A nanobody against a BsuPI-domain proteinase inhibitor, mutation by mutation

Target, an intracellular proteinase inhibitor BsuPI domain-containing protein from Bacteroidota (possibly one domain of it): MLLFSSYTVTAQRGYTEFETEDNMMVMYRWQRATFFKKDSDAVLNLRVTNQNETAVNWTYIVGFYEKGILVYQSEKNQLCFKPGQTRRGGLAGLRFSLEGMKQEDTEKEGFAWDFVTFDVEEVDSCN

Starting nanobody, the first reference, numbered sequentially along the chain like the target: QVQLQESGGGLVQPGGSLRLSCAASGFTLSPSNVGWFRQAPGKEREFVAASRLIRGYTNYADSVKGRFTISTDNAKNTVYLQMNSLNSGDTAVYYCAAGYPSSIPLSREDAYDYWGQGTQVTVSS

Predicted structure:
Amino acid sequence: MLLFSSYTVTAQRGYTEFETEDNMMVMYRWQRATFFKKDSDAVLNLRVTNQNETAVNWTYIVGFYEKGILVYQSEKNQLCFKPGQTRRGGLAGLRFSLEGMKQEDTEKEGFAWDFVTFDVEEVDSCN
Amino acid sequence: QVQLQESGGGLVQPGGSLRLSCAASGFTLSPSNVGWFRQAPGKEREFVAASRLIRGYTNYADSVKGRFTISTDNAKNTVYLQMNSLNSGDTAVYYCAAGYPSSIPLSREDAYDYWGQGTQVTVSS
């Protein structure tokens, strides 16, 4: 029996753990933009959980890299999270793609994504 | 050709301090990920500290938090590991690692493309 099965249940639904920074847990997965079209663009989907005991404003920019060169940078985004809140999906601003980049491109050596900006600010409430 | 050259290792008494340096050539550190690993005799190599330099993220092994600090000098294309309050458990060969931006957690060795030769740190009374 392998020793690798200790991850959270939500991590096994095709999401991979990125890293937790400032108590913001980030999970991600790559999906095709159009499920039925294997040659449709790849989409990075984020699932983010605020593990702070307070509400926070999270400011972020996502980048894609090919062999260390930035080839895509998202707009600067900001989301407010209640304590313990998980957000995901396009309405939340947590889907990213580069026109013409396919799923297989995300699997090539030298491809990566990372945050260009990751800033967490405590706030009283999200309202 | 990419090379990582560690320096600053040596013999130090318990409670002492050392600063390790890792100079990179053939590879620009400022948009990269960097890490420090160590291997004590008879043990597997273990994670010590890492940084995603593009945004200043840092992560430390629990055993070194508060005692070790990773930093960089971009003008010298060099990453540092400041080691304070050293104890015998810190005796090991320390390796510098660097890699292109990656989605792999920096505590994993496969997050890095290039490795230095290692420098010996010995903490003895």

The structures here, and the shifts in binding, come from a structure prediction model's view of each variant's interface; nothing has been measured.

1. This step combines two mutations, arginine 55 to tyrosine and proline 105 to tyrosine. Predicted affinity for the double variant goes down, so the starting design remains the reference. In the reference, the binder's Arg55, in CDR2, forms salt bridges with target Glu21 and Asp114, its side chain hydrogen-bonds to the backbone of Phe115, and it packs against Phe115 and Phe118. Pro105, in CDR3, only grazes Phe18 and Glu19. The model cannot place the variant reliably, so its new contacts are unknown. Tyrosine has no positive charge to offer the two acids, which may be part of the problem, but the pair was changed together.

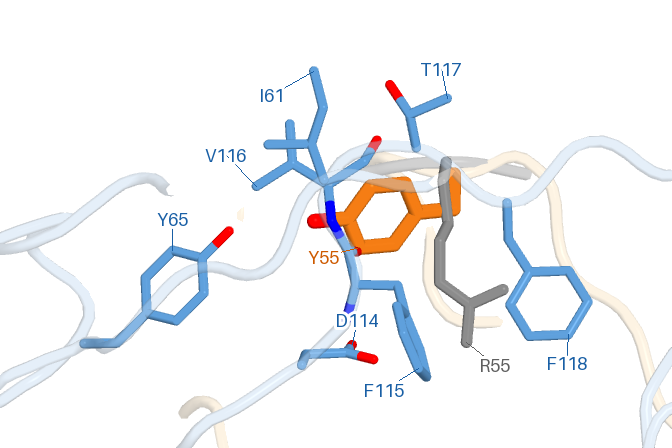
Close-up of arginine 55 to tyrosine laid onto the earlier pose, near target Asp114, Phe115 and Phe118, with the old side chain gray, the new one orange and the target's residues blue. These views use one predicted model apiece and draw its polar contacts as dashes; only those that persist from model to model count as bonds in the text.

2. Here arginine 55 becomes isoleucine and serine 103 becomes leucine. Once both are in place, binding to the target is expected to decrease relative to the reference, which is kept. The Arg55 contacts at stake are those of step 1. Ser103, in CDR3, uses its side chain to hydrogen-bond to the backbone of target Trp113. Neither replacement can form a side-chain hydrogen bond, and isoleucine also lacks the charge, a likely handicap here. The predicted pose is too uncertain to show what replaces the lost contacts, or to divide the blame.

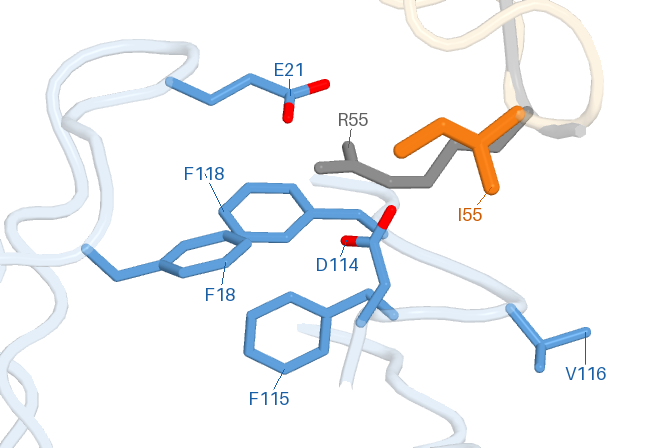
Close-up of arginine 55 to isoleucine laid onto the earlier pose, with target Glu21, Asp114, Phe115 and Phe118.

3. The next pair is arginine 55 to lysine and tyrosine 100 to asparagine. Versus the reference, this variant is probably the weaker binder, and by a large margin, so it is dropped. Lysine keeps the positive charge at 55. Tyr100, in CDR3, packs on Lys67 and Gly68 in a target loop, and asparagine gives up that aromatic ring, which may cost packing. The model settles on no dependable arrangement for either new residue, and this step alone can't say which one matters more.

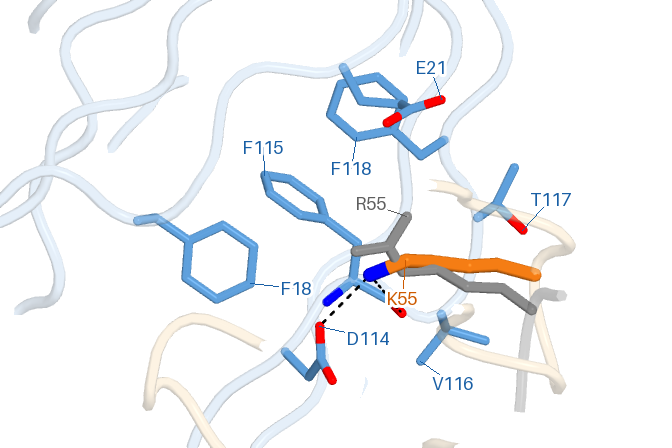
Close-up of arginine 55 to lysine, with target Glu21, Asp114, Phe115 and Phe118.

4. A single mutation this time, arginine 55 to glycine. Carrying it, the binder is probably weaker than the reference, which stays in place. Glycine has no side chain at all, so the salt bridges to Glu21 and Asp114, the hydrogen bond to the Phe115 backbone and the packing on Phe115 and Phe118 have nothing to make them. That loss is the probable reason, though the variant's own pose is unreliable.

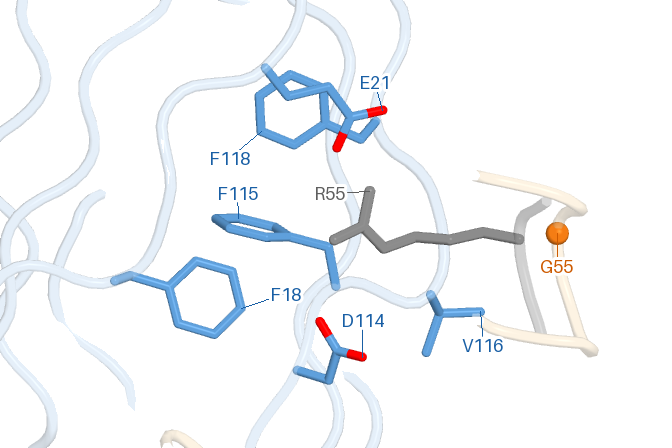
Close-up of arginine 55 to glycine laid onto the earlier pose, with target Glu21, Asp114, Phe115 and Phe118.

5. Now leucine 106 to isoleucine, in CDR3. The variant's predicted binding to the target outperforms the reference, and it becomes the new reference. Leu106 makes a backbone hydrogen bond to target Glu19; in the new model Ile106 has only a marginal contact there. Nearby, Ser103 gains a backbone-to-backbone hydrogen bond with Trp113, and Pro105 now packs on Glu19. The two side chains are the same size and equally greasy, so the benefit may come through these neighbors rather than from residue 106 itself.

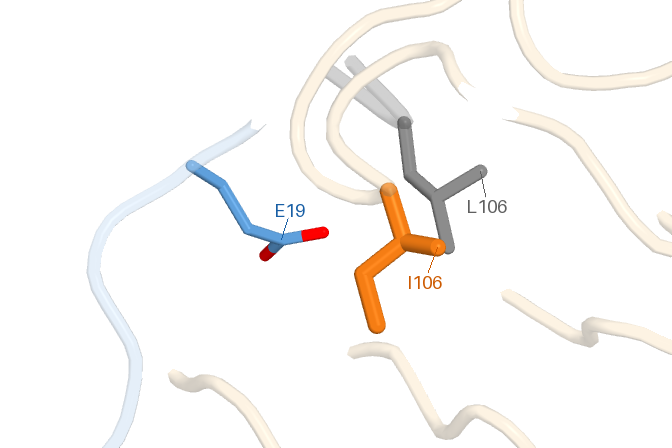
Close-up of leucine 106 to isoleucine beside target Glu19.

6. Serine 103 to glycine is next. Predicted affinity for this variant goes down sharply, and the reference is unchanged. Ser103 now bonds backbone to backbone with Trp113 and packs on it. Gly103 keeps only faint contacts with Glu17, Phe18, Tyr28 and Trp113, while Ile54 of the binder picks up packing on Tyr65. Losing even a small side chain probably costs contact with Trp113, and the gain at Ile54 does not appear to make up for it.

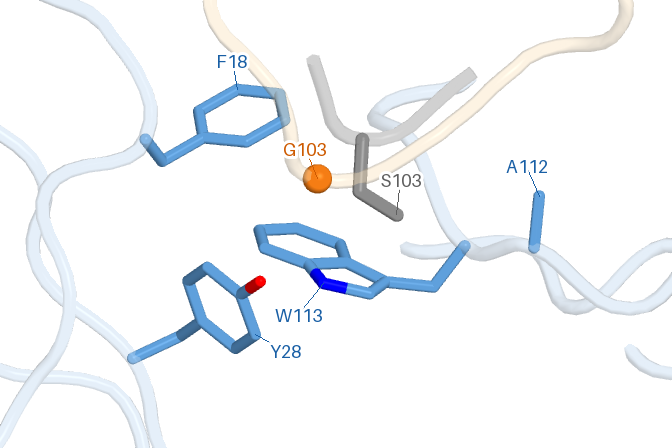
Close-up of serine 103 to glycine, with target Phe18, Tyr28, Ala112 and Trp113.

7. Then tyrosine 100 to tryptophan. With it, binding is expected to stay about level with the reference, so the mutation is not carried forward. Trp100 still packs on Lys67 but no longer on Gly68. Elsewhere, Arg52 gains packing on Glu19 and Ile54 on Tyr65, while Arg52 loses packing on Asp114, Pro101 loses Tyr65, and Ser103 loses its backbone bond with Trp113. Both residues are large and aromatic, which may be why the exchange is tolerated.

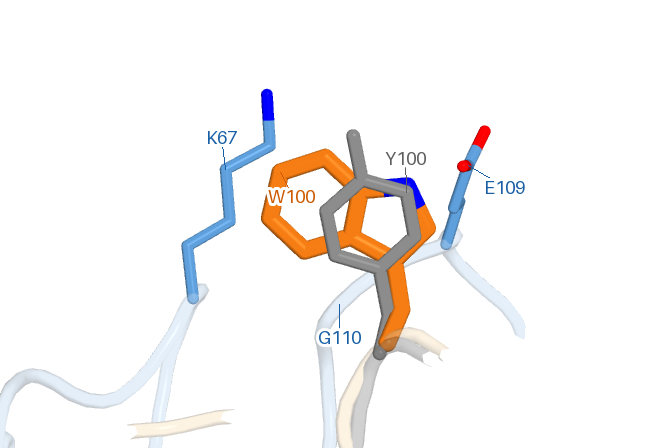
Close-up of tyrosine 100 to tryptophan, with the old binder laid onto the new pose, near target Lys67, Glu109 and Gly110.

8. Arginine 55 to lysine returns, this time by itself. Versus the reference, the variant is probably much the weaker binder, and it is set aside. The positive charge survives, yet the model finds no trustworthy pose. Charge alone therefore seems insufficient at 55; arginine's larger, flat group, with more hydrogen-bonding capacity, probably suits Glu21, Asp114 and the Phe115 backbone better. Why lysine fares worse than glycine did in step 4 is not something the contacts explain.

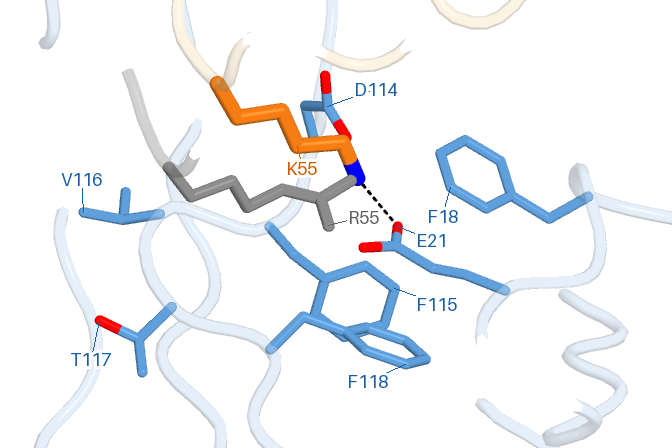
Close-up of arginine 55 to lysine as a single mutation, with target Glu21, Asp114, Phe115 and Phe118.

9. Proline 101 to histidine moves the focus within CDR3. Carrying it, the binder is probably far weaker than the reference, which is retained. Pro101 packs on target Tyr65. Histidine has a ring too, but it is larger and more polar than proline, which may not suit that contact. No reliable placement emerges for His101.

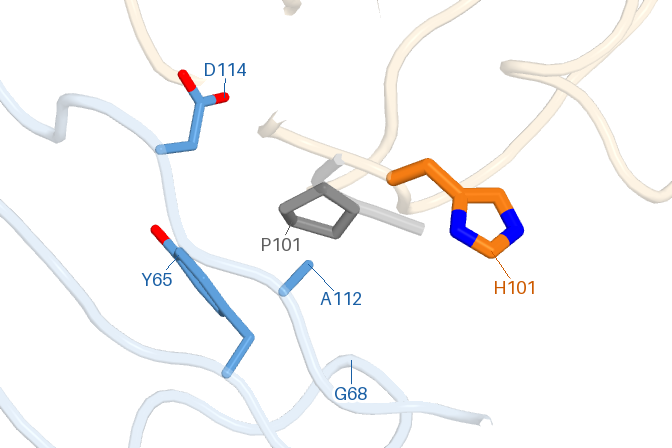
Close-up of proline 101 to histidine laid onto the earlier pose, with target Tyr65, Gly68, Ala112 and Asp114.

10. Serine 103 to leucine is now tried alone. The variant's predicted binding falls well short of the reference, which carries on. Ser103's backbone bond to Trp113 and its packing there are no longer seen with any confidence. Leucine is bulkier and nonpolar, so it probably fits poorly where a small polar residue sat.

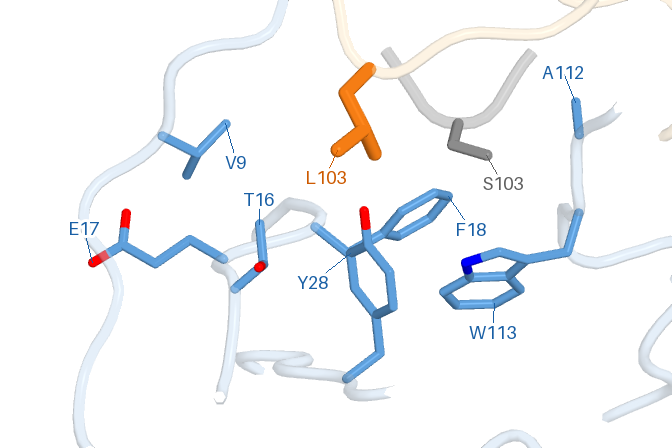
Close-up of serine 103 to leucine, with target Phe18, Tyr28, Ala112 and Trp113.

11. Next, proline 101 to aspartate. Predicted affinity for the variant goes down steeply, and the reference holds. Aspartate replaces a nonpolar ring with a negative charge, probably a poor exchange for packing on Tyr65. Again, the model commits to no clear pose.

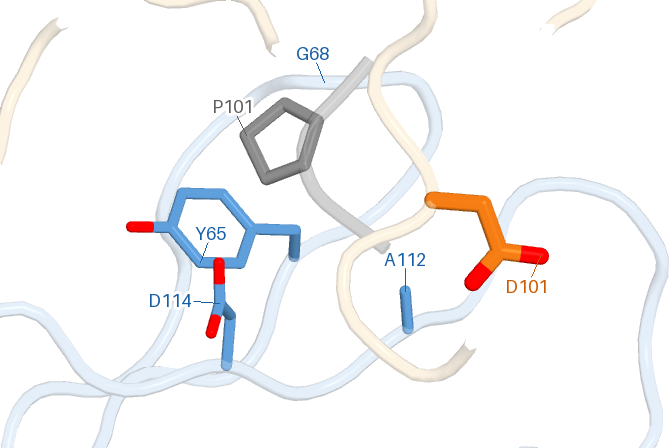
Close-up of proline 101 to aspartate laid onto the earlier pose, with target Tyr65, Gly68, Ala112 and Asp114.

12. Arginine 55 to leucine follows. With this mutation, binding is expected to decrease relative to the reference, so it is not kept. The binder is modelled in a different pose, with Leu55 packing on target Leu98 and Met101 instead of reaching Glu21, Asp114, Phe115 and Phe118. A nonpolar side chain cannot pair with acids, and may simply prefer greasy company elsewhere.

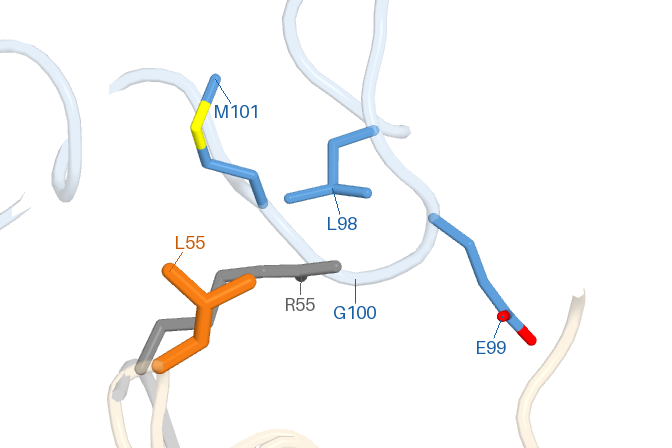
Close-up of arginine 55 to leucine, with the old binder laid onto the new pose, near target Leu98, Glu99, Gly100 and Met101.

13. Tyrosine 112 to phenylalanine removes one hydroxyl group late in CDR3. Versus the reference, the variant is probably the stronger binder, and it becomes the new reference. Residue 112 has no steady contact with the target before or after, so the contacts don't explain the gain. An indirect effect within the nanobody is possible, but unproven.

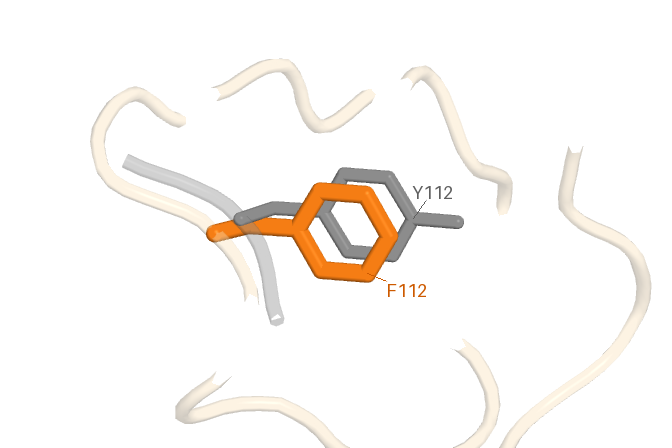
Close-up of tyrosine 112 to phenylalanine, where no target residue is close enough to be drawn.

14. Two CDR2 mutations come together, arginine 55 to histidine and tyrosine 57 to aspartate. Carrying both, the binder is probably much weaker than the reference, which remains. Arg55 holds its usual contacts beforehand, and Tyr57 packs on target Glu19 and Glu21. Aspartate would put a negative charge beside those two glutamates, where repulsion is likely. The variant's pose is uncertain, and the two effects cannot be separated.

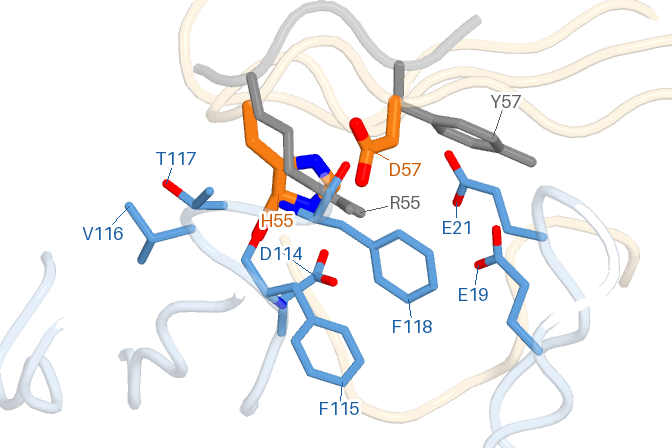
Close-up of arginine 55 to histidine and tyrosine 57 to aspartate, with target Glu19, Glu21, Asp114 and Phe115.

15. Aspartate 110 to alanine, in CDR3, stands alone here. The variant's predicted binding roughly parallels the reference, so it is not adopted. Neither Asp110 nor Ala110 has a steady contact with the target, which fits the lack of any clear change.

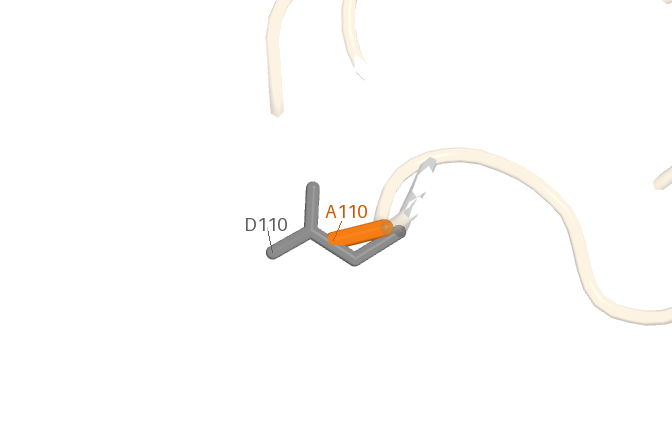
Close-up of aspartate 110 to alanine, where no target residue is close enough to be drawn.

16. The same aspartate 110 to alanine is now joined by serine 30 to proline, in CDR1. Predicted affinity for the double variant goes up, and it becomes the new reference. Neither residue steadily touches the target. Around them, though, Leu29 gains packing on Gly68 and Arg55 adds a salt bridge with Glu19, while Tyr100 loses Lys67. As alanine 110 alone made little difference, proline 30 probably contributes most; it may favor a helpful loop shape, but it was not tested by itself.

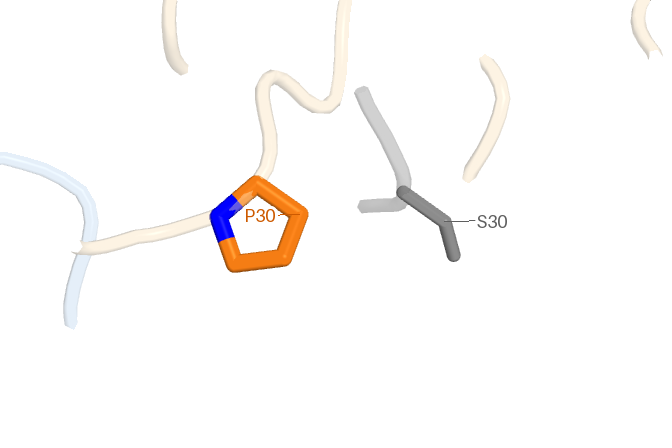
Close-up of serine 30 to proline, with the old binder laid onto the new pose and no target residue close enough to be drawn.

17. Finally, proline 101 to glycine. With it, binding is expected to decrease greatly relative to the reference, which is kept. Glycine has no side chain to pack on Tyr65, the probable reason for the loss, and the modelled pose is not dependable.

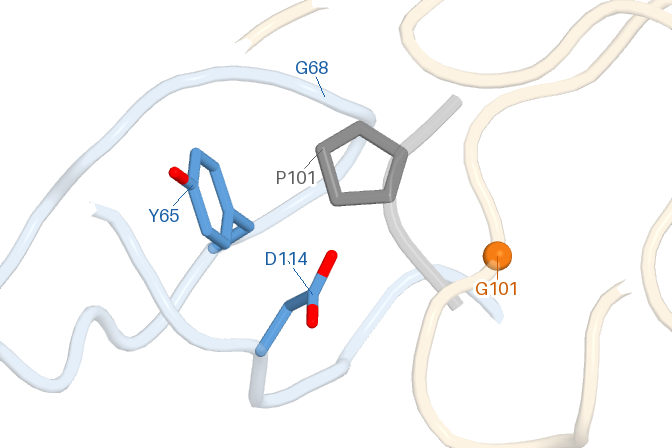
Close-up of proline 101 to glycine laid onto the earlier pose, with target Tyr65, Gly68 and Asp114.

The best design is therefore the reference from step 16, carrying proline 30, isoleucine 106, alanine 110 and phenylalanine 112, and it is predicted to bind far more strongly than the start: QVQLQESGGGLVQPGGSLRLSCAASGFTLPPSNVGWFRQAPGKEREFVAASRLIRGYTNYADSVKGRFTISTDNAKNTVYLQMNSLNSGDTAVYYCAAGYPSSIPISREAAFDYWGQGTQVTVSS

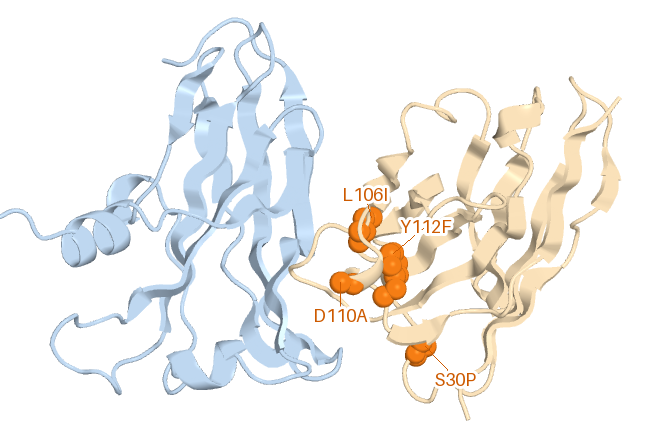
The whole final complex, target pale blue and binder pale orange, with the side chains that differ from the start as orange spheres.

What does this target want from a binder? The predictions favor arginine at 55, facing the acidic Glu19, Glu21 and Asp114 and the Phe115 backbone. Every replacement tried there loses, alone or in a pair, including lysine, so keep the arginine and not merely its charge. Arg52, which pairs with Glu19 and Asp114, looks valuable for the same reason, but was never mutated.

In CDR3, they favor proline at 101 against Tyr65, with histidine, aspartate and glycine all predicted to be much worse. At 103 they favor a small polar serine beside Trp113, over both glycine and bulky leucine. Position 100 appears to want a large aromatic residue near Lys67 and Gly68: tryptophan does about as well as tyrosine, while asparagine was tried only alongside a harmful lysine 55. Isoleucine is preferred to leucine at 106, where the final model again shows a backbone hydrogen bond to Glu19.

Avoid adding negative charge near the target's glutamates; aspartate 57 fits that warning, though it was tested only with histidine 55. Lastly, positions away from the interface deserve attention: phenylalanine 112, and probably proline 30, are predicted to help without steady target contacts of their own.